# A three-helix minibinder against a type I restriction-modification specificity protein

The target is a type I restriction modification DNA specificity domain-containing protein from unclassified Nitrospinota, or possibly one domain of it.

Target sequence: MIRTDGYKDTEIGAIPVDWELTFLEKVSDRLKAGGTPKTNVPDYWNGDIPLVKVEDVVNTHKYLLETNLSITKEGLDNSSAYLLPENCLVFSMYGTAGEVAINKIPVAPTQNVLGIIPLKETSVDFLYYALKFSKNRALELIVDRGLSLNILLLRKRRDF

Starting binder, 72 residues: QALNFFDVLEIAQDGAEAPESDDEARAEALERIEERILERLEESGGVDEEASELVEEIIEDSRERREELRRR

Computed backbone of the complex, before any changes:
């Protein structure tokens, strides 16, 4: 049935006809979950690199400035962890809300936290608002093999 | 007419600049978004319930960023 109210039906409900539902990877330079160094190697821990767990993201209002745990460069280099540059996004892949924050310092995400490096033409603030406030619209998290993440994103089409 | 969720998100999308520039540029983009929201609020009957949390966060974020840059 064709709507006449300027809206169209989608898998997450009705949205305006000039908006689209797309994938986060289409607006990102890199999407990568992190890793956790071996917990039984003391030399990997209590260093200068903040380690971002889900609880750090959940307990943050927009700007992530600190974390509960930290790792050393040796911990980083001897694990699947990586360093996410500042002014990117960290996204919780678990929890009902899919919480998101902007890291204002370089951080190492853990395996349940997605690091998001936006494309140069994509605003980090827009992505933050879009991801944070679209969750009540049944944001579906589909994780395929190989660590790809199919996160749905609302955006207005720029084709005027 | 009250601003709905898509009206506010559109203002955020249209007002944002490329994020690769410096913190001052990002703060200016956020300020433009706030100014546009405030302008639309004066023209309309406010913001609907679904969009109010988003509007409040954008305004708070804009003001906080300007204050942070002044302290530097």
């Amino acid at each position: 049935m064709i709507r006449t109210d300027g809206y169209k039906d989608t898998e997450i409900g009705a949205i305006p006809v000039d908006w689209e539902l797309t994938f986060l990877e289409k607006v990102s330079d890199r999407l990568k979950a992190g890793g956790t160094p071996k917990t039984n190697v003391p030399d990997y821990w209590n260093g200068d690199i903040p380690l971002v767990k889900v609880e750090d993201v959940v307990n943050t209002h927009k700007y992530l400035l600190e974390t509960n745990l930290s790792i050393t460069k040796e911990g980083l280099d001897n694990s699947s962890a990586y360093l996410l540059p500042e002014n990117c996004l960290v996204f919780s892949m678990y929890g009902t809300a899919g919480e998101v924050a902007i890291n204002k310092i370089p951080v190492a995400p853990t395996q349940n936290v997605l690091g998001i490096i936006p494309l140069k033409e994509t605003s980090v603030d827009f992505l933050y608002y879009a991801l944070k406030f679209s969750k009540n619209r049944a944001l579906e998290l589909i994780v395929d093999r190989g660590l790809s993440l199919n996160i749905l994103l609302l955006r207005k089409r720029r084709d005027f | 007419q009250a601003l709905n969720f898509f009206d506010v998100l559109e203002i955020a999308q249209d007002g944002a600049e490329a994020p690769e520039s410096d913190d001052e540029a990002r703060a200016e983009a956020l300020e433009r978004i706030e100014e546009r929201i405030l302008e639309r609020l004066e023209e309309s009957g406010g913001v609907d319930e679904e969009a109010s949390e988003l509007v409040e966060e954008i305004i708070e974020d804009s003001r906080e960023r300007r204050e942070e840059l002044r302290r530097r």

The binder's first helix lies against the target's Ile15, Pro16, Trp19, Phe126 and Leu154. Its third helix covers the target's helical Tyr129, Lys132 and Phe133 and reaches the loop holding Lys62 and Tyr63. All structures and binding outcomes here are computed, and none has been measured. Each variant is built from the best design so far, called the reference, and compared with it.

## The third helix

Changing glutamate 57 to methionine lowers predicted affinity. The glutamate hydrogen-bonds to the target's Tyr128 and rests against Lys132 and Phe133. Methionine touches all of these and Tyr129 too, but loses the hydrogen bond. A carboxylate probably suits this spot beside a lysine better than extra nonpolar contact does.

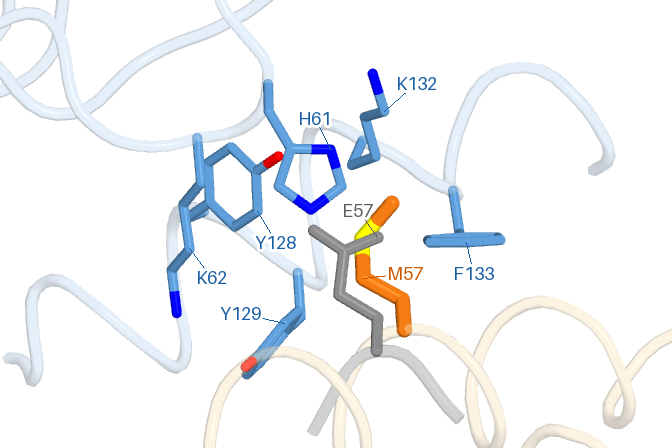
Glutamate 57 to methionine near target Tyr128, Tyr129, Lys132 and Phe133, with the old side chain gray, the new one orange and target residues blue. Throughout, dashed lines are the polar contacts of just the one model drawn; the description keeps to bonds found in a majority of the models.

The binder with glutamate 50 changed to leucine is predicted to underperform the reference. A salt bridge to the target's Arg137 gives way to a glancing contact, a likely cost in this design. Elsewhere, binder Glu57 gains a salt bridge to target Lys132, while binder Arg65 leaves target Tyr63.

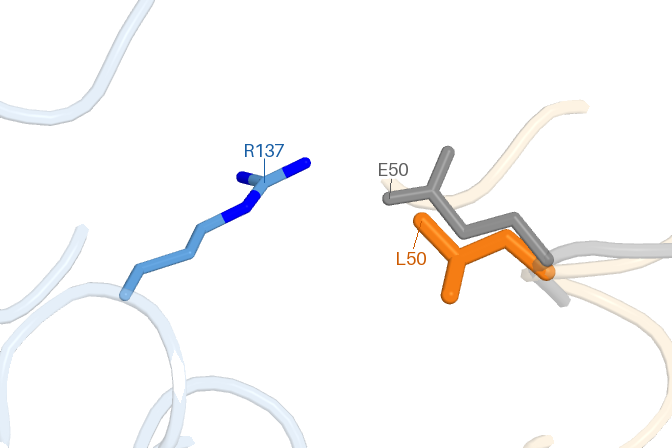
Glutamate 50 to leucine beside target Arg137.

## The first helix and its adjoining loop

The computed affinity of the phenylalanine 6 to methionine variant comes out far behind. The ring sits against the target's Ile15, Pro16, Trp19, Arg137 and Leu154, whereas the methionine variant cannot be placed reliably. A flexible chain may be a poor substitute for a flat ring on this largely hydrophobic patch.

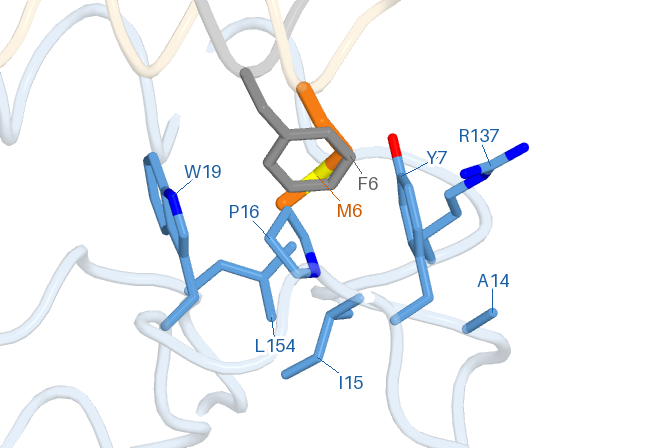
Phenylalanine 6 to methionine near target Ile15, Pro16, Trp19, Arg137 and Leu154.

With phenylalanine 6 to tyrosine and alanine 12 to valine together, predicted binding is stronger than the reference's. Tyrosine keeps the ring's hydrophobic partners, though not Arg137. Alanine only grazes the target's Phe126 and Tyr129, while the larger valine settles against Phe126. Binder Leu9 also reaches target Ala130, and binder Asp61 hydrogen-bonds to target His61. Neither replacement can be credited alone, and both carry forward in the new reference.

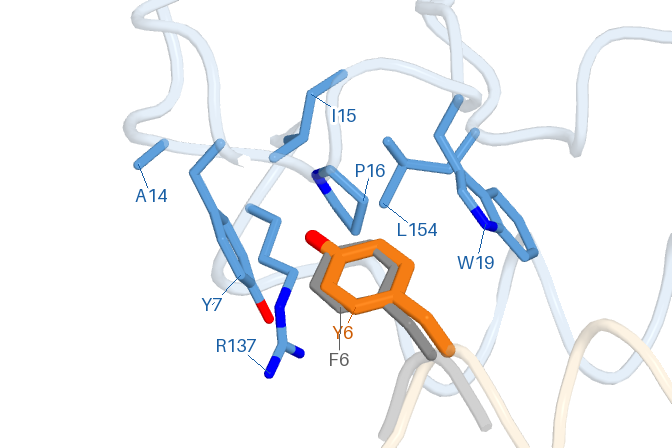
Phenylalanine 6 to tyrosine near target Ile15, Pro16, Trp19 and Leu154.

Changing tyrosine 6 to leucine reduces modelled affinity. Leucine holds the target's Pro16 and Trp19 but lets go of Ile15 and Leu154, suggesting that it is too small to span the patch.

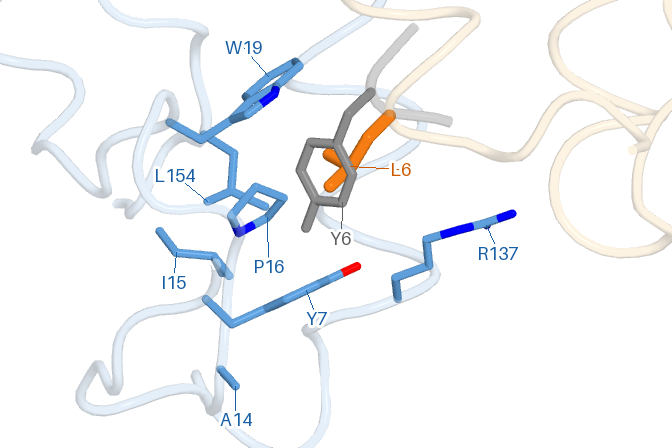
Tyrosine 6 to leucine near target Ile15, Pro16, Trp19 and Leu154.

The binder with phenylalanine 5 to glutamate and arginine 65 to leucine falls far short of the reference in prediction, and has no dependable pose. In the reference, Phe5 lies against the target's Phe133 and Arg137, while Arg65 touches target Tyr63 near the like-charged Lys104. Putting a charge against Phe133 is a plausible cost, but the two effects cannot be separated.

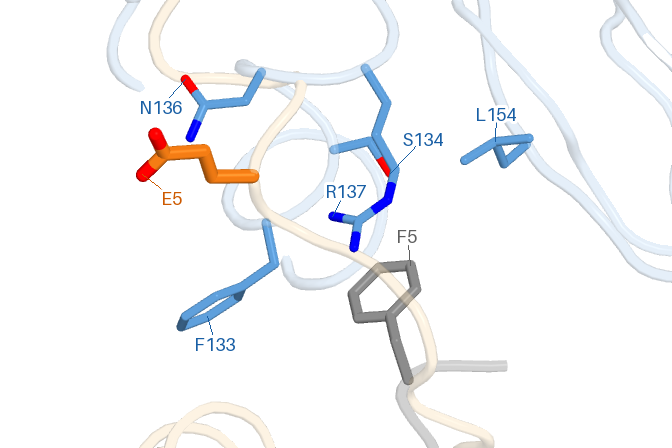
Phenylalanine 5 to glutamate near target Phe133 and Arg137, with the variant laid onto the earlier design's pose.

The predicted affinity of the alanine 16 to glycine variant comes out ahead. Either residue only brushes the target's Ser123, so direct contact does not explain the gain. Glycine may let this loop settle differently: binder Val12 now touches target Asp125 and binder Glu20 makes a backbone hydrogen bond with target Asn87, although binder Gln13 leaves target Lys156. This variant becomes the reference.

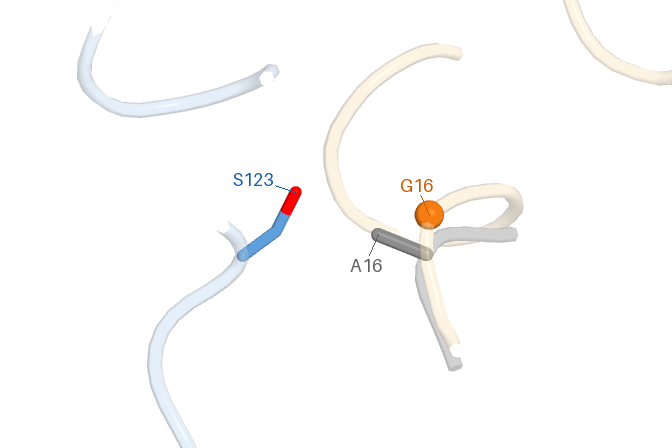
Alanine 16 to glycine beside target Ser123.

For glutamate 10 to aspartate combined with leucine 54 to alanine, computed binding is much weaker. The shorter aspartate loses the salt bridge and packing with the target's Lys156 and merely skims Trp19. On the third helix, alanine keeps leucine's contact with target Phe133 but not with Tyr129. Either loss of reach could matter.

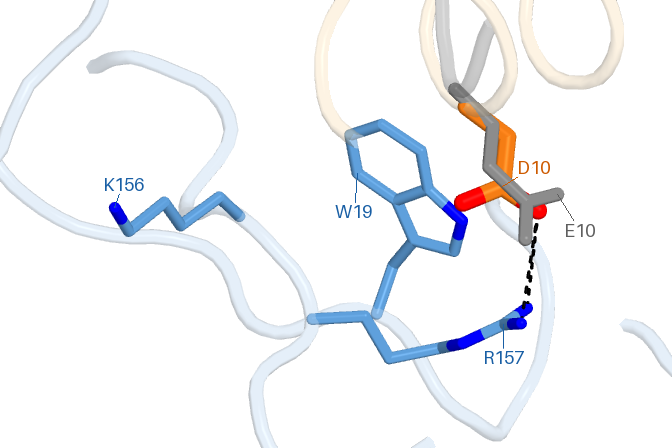
Glutamate 10 to aspartate near target Trp19 and Lys156.

## Around the rim and the Trp19 patch

Changing aspartate 14 to proline and glutamate 53 to tyrosine sharply lowers predicted affinity. Position 14 makes no lasting target contact in either form, and position 53 stays at the fringe of the target's Phe133. Proline may distort the first helix. Consistent with that, binder Gln13 and Pro19 pick up contacts along target residues 121 to 123, and binder Glu20 loses its bond to target Asn87. The tyrosine's share is unknown.

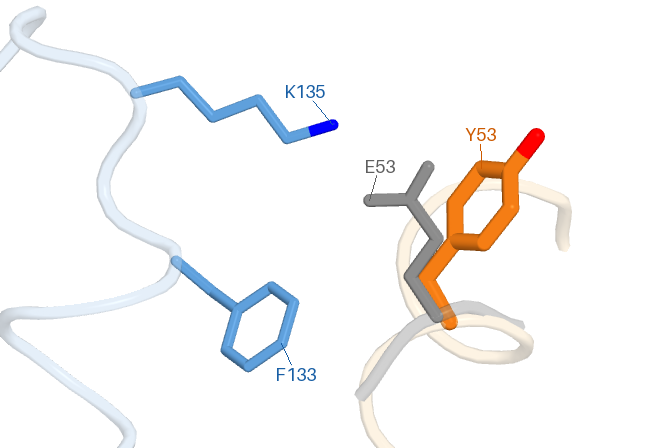
Glutamate 53 to tyrosine near target Phe133 and Lys135.

The binder with tyrosine 6 to alanine and proline 19 to alanine is expected to bind less well than the reference. Position 6 gives up the target's Ile15, Pro16 and Leu154, touching just Trp19 and Lys156, and the pose shifts. Unlike the proline, Ala19 engages target Asn87, taking over the backbone hydrogen bond from binder Glu20. Binder Gln13 also bonds to the target backbone at Glu121 and Ser123. These additions apparently fail to offset the missing ring, though the loop change may have its own cost.

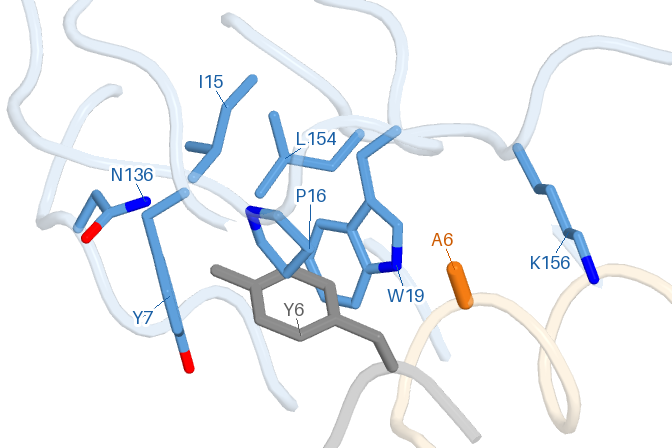
Tyrosine 6 to alanine near target Ile15, Pro16, Trp19, Leu154 and Lys156.

The modelled affinity of the glutamate 50 to valine variant comes out about even, and the reference stands. Here the glutamate only grazes the target's Lys135, and valine makes no persistent contact. The Arg137 salt bridge is already absent from this reference, which may be why removing the charge costs less than it did with leucine.

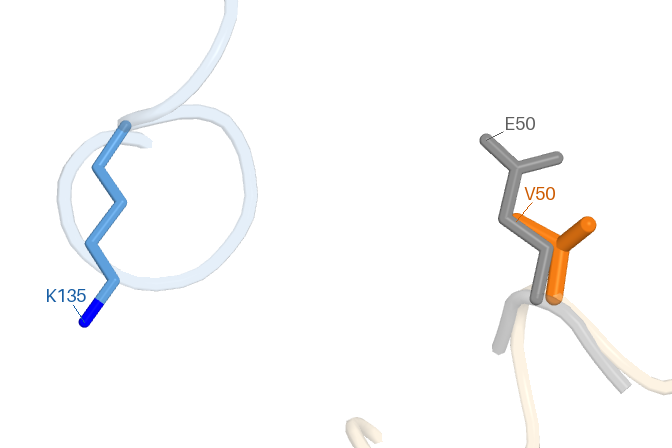
Glutamate 50 to valine beside target Lys135.

With leucine 30 changed to methionine on the second helix, predicted binding is on par with the reference's. Leucine lightly touches the target's Lys62, Tyr63, Asp125 and Tyr129. Methionine sits more firmly on the latter two, and binder Asp61 packs against target His61. The closer fit brings no clear benefit, so leucine stays.

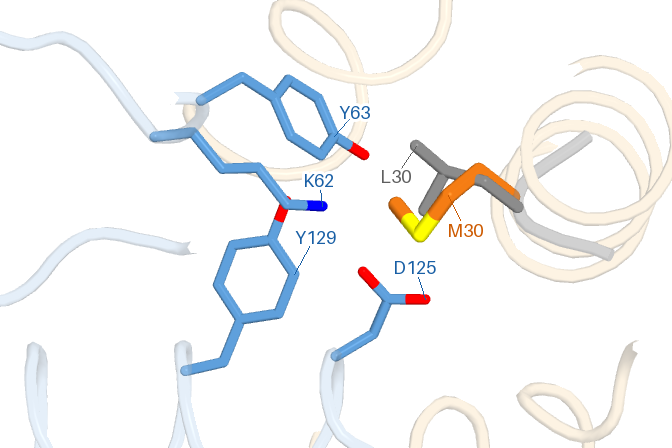
Leucine 30 to methionine near target Lys62, Tyr63, Asp125 and Tyr129.

Changing tyrosine 6 to lysine and aspartate 14 to threonine greatly reduces computed affinity. Position 6 leaves the Trp19 patch for the target's Glu140, Leu141 and Ile142, while the previously unengaged position 14 brushes target Asp144. The hydrophobic patch probably accommodates a charge poorly, although threonine may contribute.

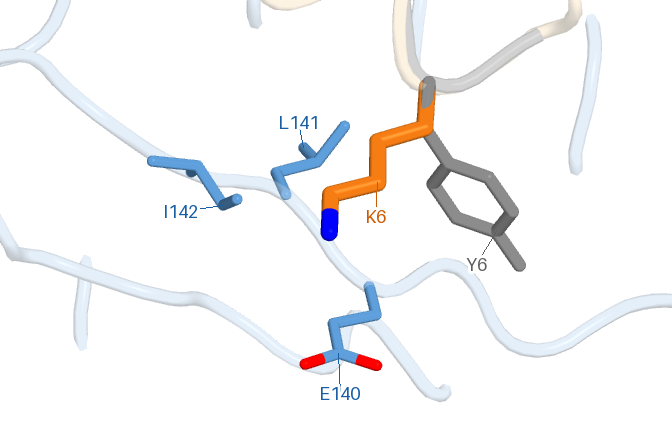
Tyrosine 6 to lysine near target Glu140, Leu141 and Ile142, with the old binder laid onto the new pose.

## The target helix bearing Tyr129 and Phe133

The binder with glutamate 57 to leucine and aspartate 61 to proline is predicted to trail the reference by a wide margin. Glu57 now hydrogen-bonds to the target's His61, forms a salt bridge with Lys132 and touches Phe133, while leucine retains only packing with Lys132. Asp61 hydrogen-bonds to target His61 and Tyr129, while proline just skims His61 and Lys62. The lost polar network and a proline within the third helix are both plausible causes.

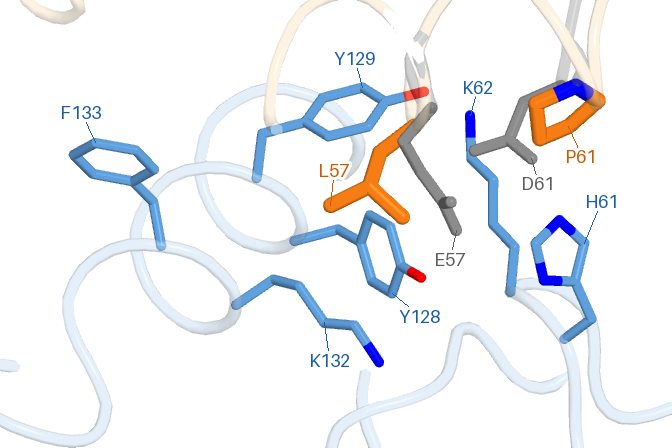
Glutamate 57 to leucine and aspartate 61 to proline near target His61, Lys62, Tyr129, Lys132 and Phe133.

The predicted affinity of the phenylalanine 5 to valine variant comes out behind. Valine still meets the target's Phe133, but binder Leu54 and Glu57 lose hold of that ring as Glu50 gains it. Phe5 may help organize the surrounding packing.

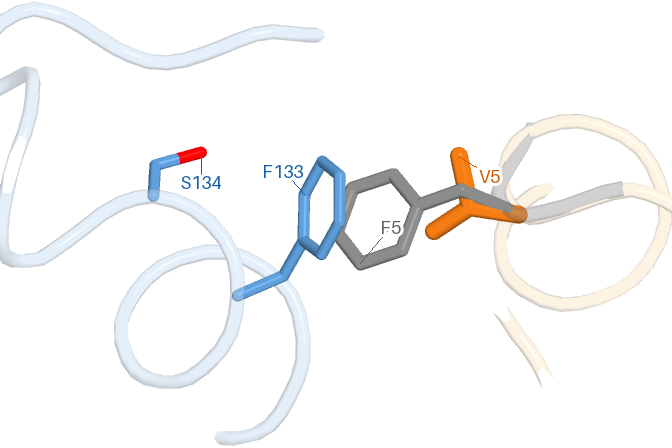
Phenylalanine 5 to valine beside target Phe133 and Ser134.

For phenylalanine 5 to histidine, modelled binding is far weaker. Histidine trades packing on the target's Phe133 for a hydrogen bond to its backbone and contact with Lys135. Binder Glu50 gains a salt bridge to target Lys135, while binder Glu57 loses its bridge to Lys132. A polar ring seems unable to do the job of a hydrophobic one.

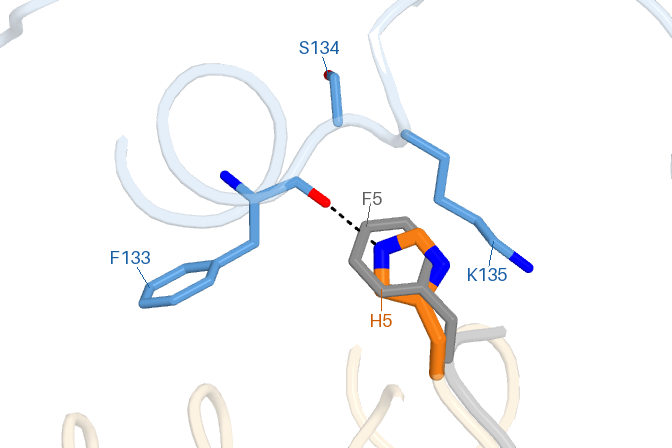
Phenylalanine 5 to histidine near target Phe133, Ser134 and Lys135.

Changing phenylalanine 5 to leucine lowers expected affinity. Leucine makes only faint contact with the target's Phe133. Taken with valine and histidine, this suggests that the position needs both a broad ring and nonpolar character.

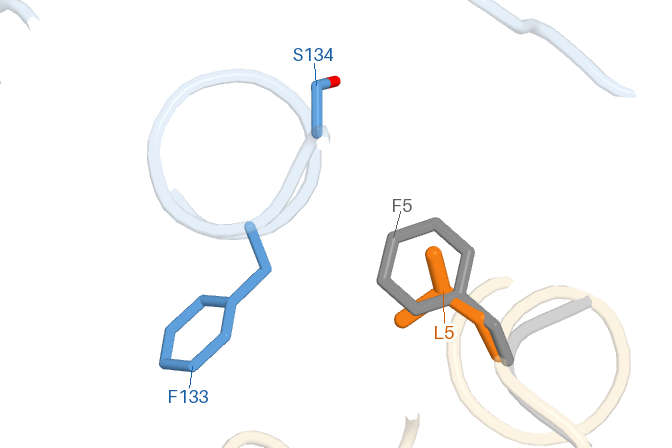
Phenylalanine 5 to leucine beside target Phe133 and Ser134.

The binder with leucine 9 to proline and glutamate 53 to lysine does far worse than the reference in prediction, with no trustworthy placement on the target. In the reference, Leu9 nestles among the target's Trp19, Phe126 and Tyr129, while Glu53 scarcely reaches Phe133. Proline could disrupt both that packing and the first helix, and lysine adds positive charge toward a lysine-rich surface. Neither effect is isolated.

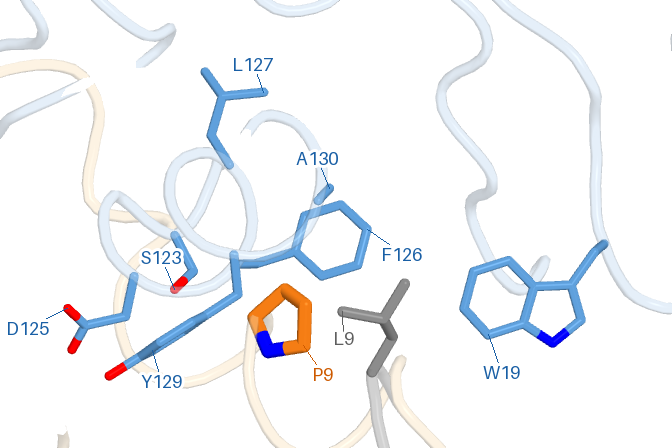
Leucine 9 to proline near target Trp19, Phe126 and Tyr129, with the variant laid onto the earlier design's pose.

The computed affinity of the leucine 9 to phenylalanine variant falls below the reference's. The ring keeps the target's Trp19, Phe126 and Tyr129 and adds Ala130, so the contacts do not explain the decline. It may be too bulky for the space.

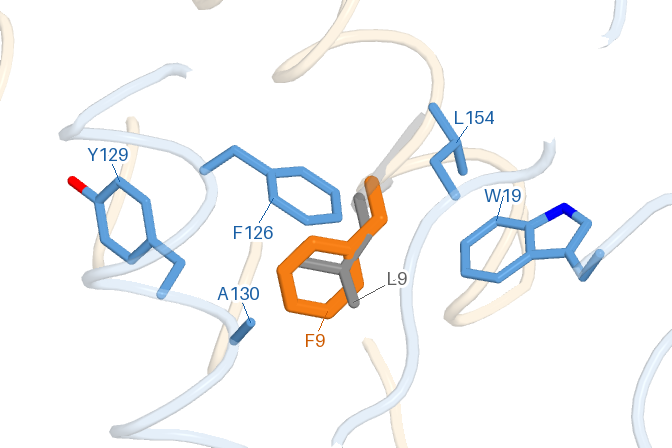
Leucine 9 to phenylalanine near target Trp19, Phe126, Tyr129 and Ala130.

## What the target wants from a binder

The best design carries phenylalanine 6 to tyrosine, alanine 12 to valine and alanine 16 to glycine. It is predicted to bind far better than the starting binder, with a confidently modelled interface.

Final sequence: QALNFYDVLEIVQDGGEAPESDDEARAEALERIEERILERLEESGGVDEEASELVEEIIEDSRERREELRRR

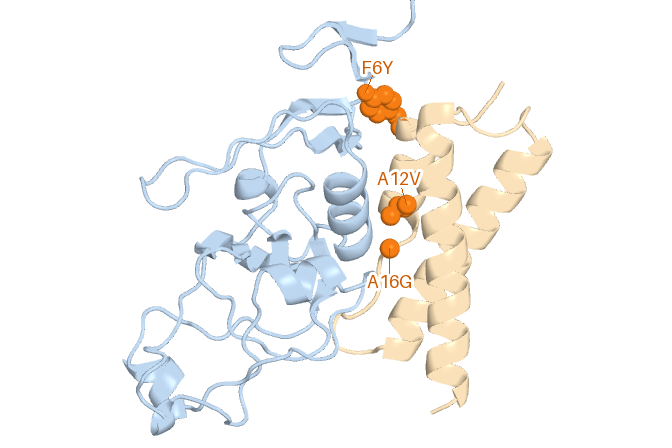
The final complex, with the target pale blue, the binder pale orange and side chains that differ from the start as orange spheres.

The predictions favor a hydrophobic face on the binder's first helix: phenylalanine at 5 against target Phe133, an aromatic ring at 6 across target Ile15, Pro16, Trp19 and Leu154, and leucine at 9 among the target's aromatics. Valine at 12 is supported only together with Tyr6, while glycine at 16 helps on its own. Binder Leu54 and Ile58 extend the packing onto target Tyr129.

Around this core, the predictions favor acidic side chains: binder Glu57 toward target His61 and Lys132, Asp61 toward target His61 and Tyr129, and Glu10 toward target Lys156. Of these, only Glu57 is tested alone. Position 30 tolerates methionine, and position 50 tolerates valine once its salt bridge is gone.

The modelled results argue against smaller or charged residues at 5 and 6, histidine at 5, phenylalanine at 9 and a nonpolar residue at 57. Helical prolines also look risky, though each comes paired with another replacement.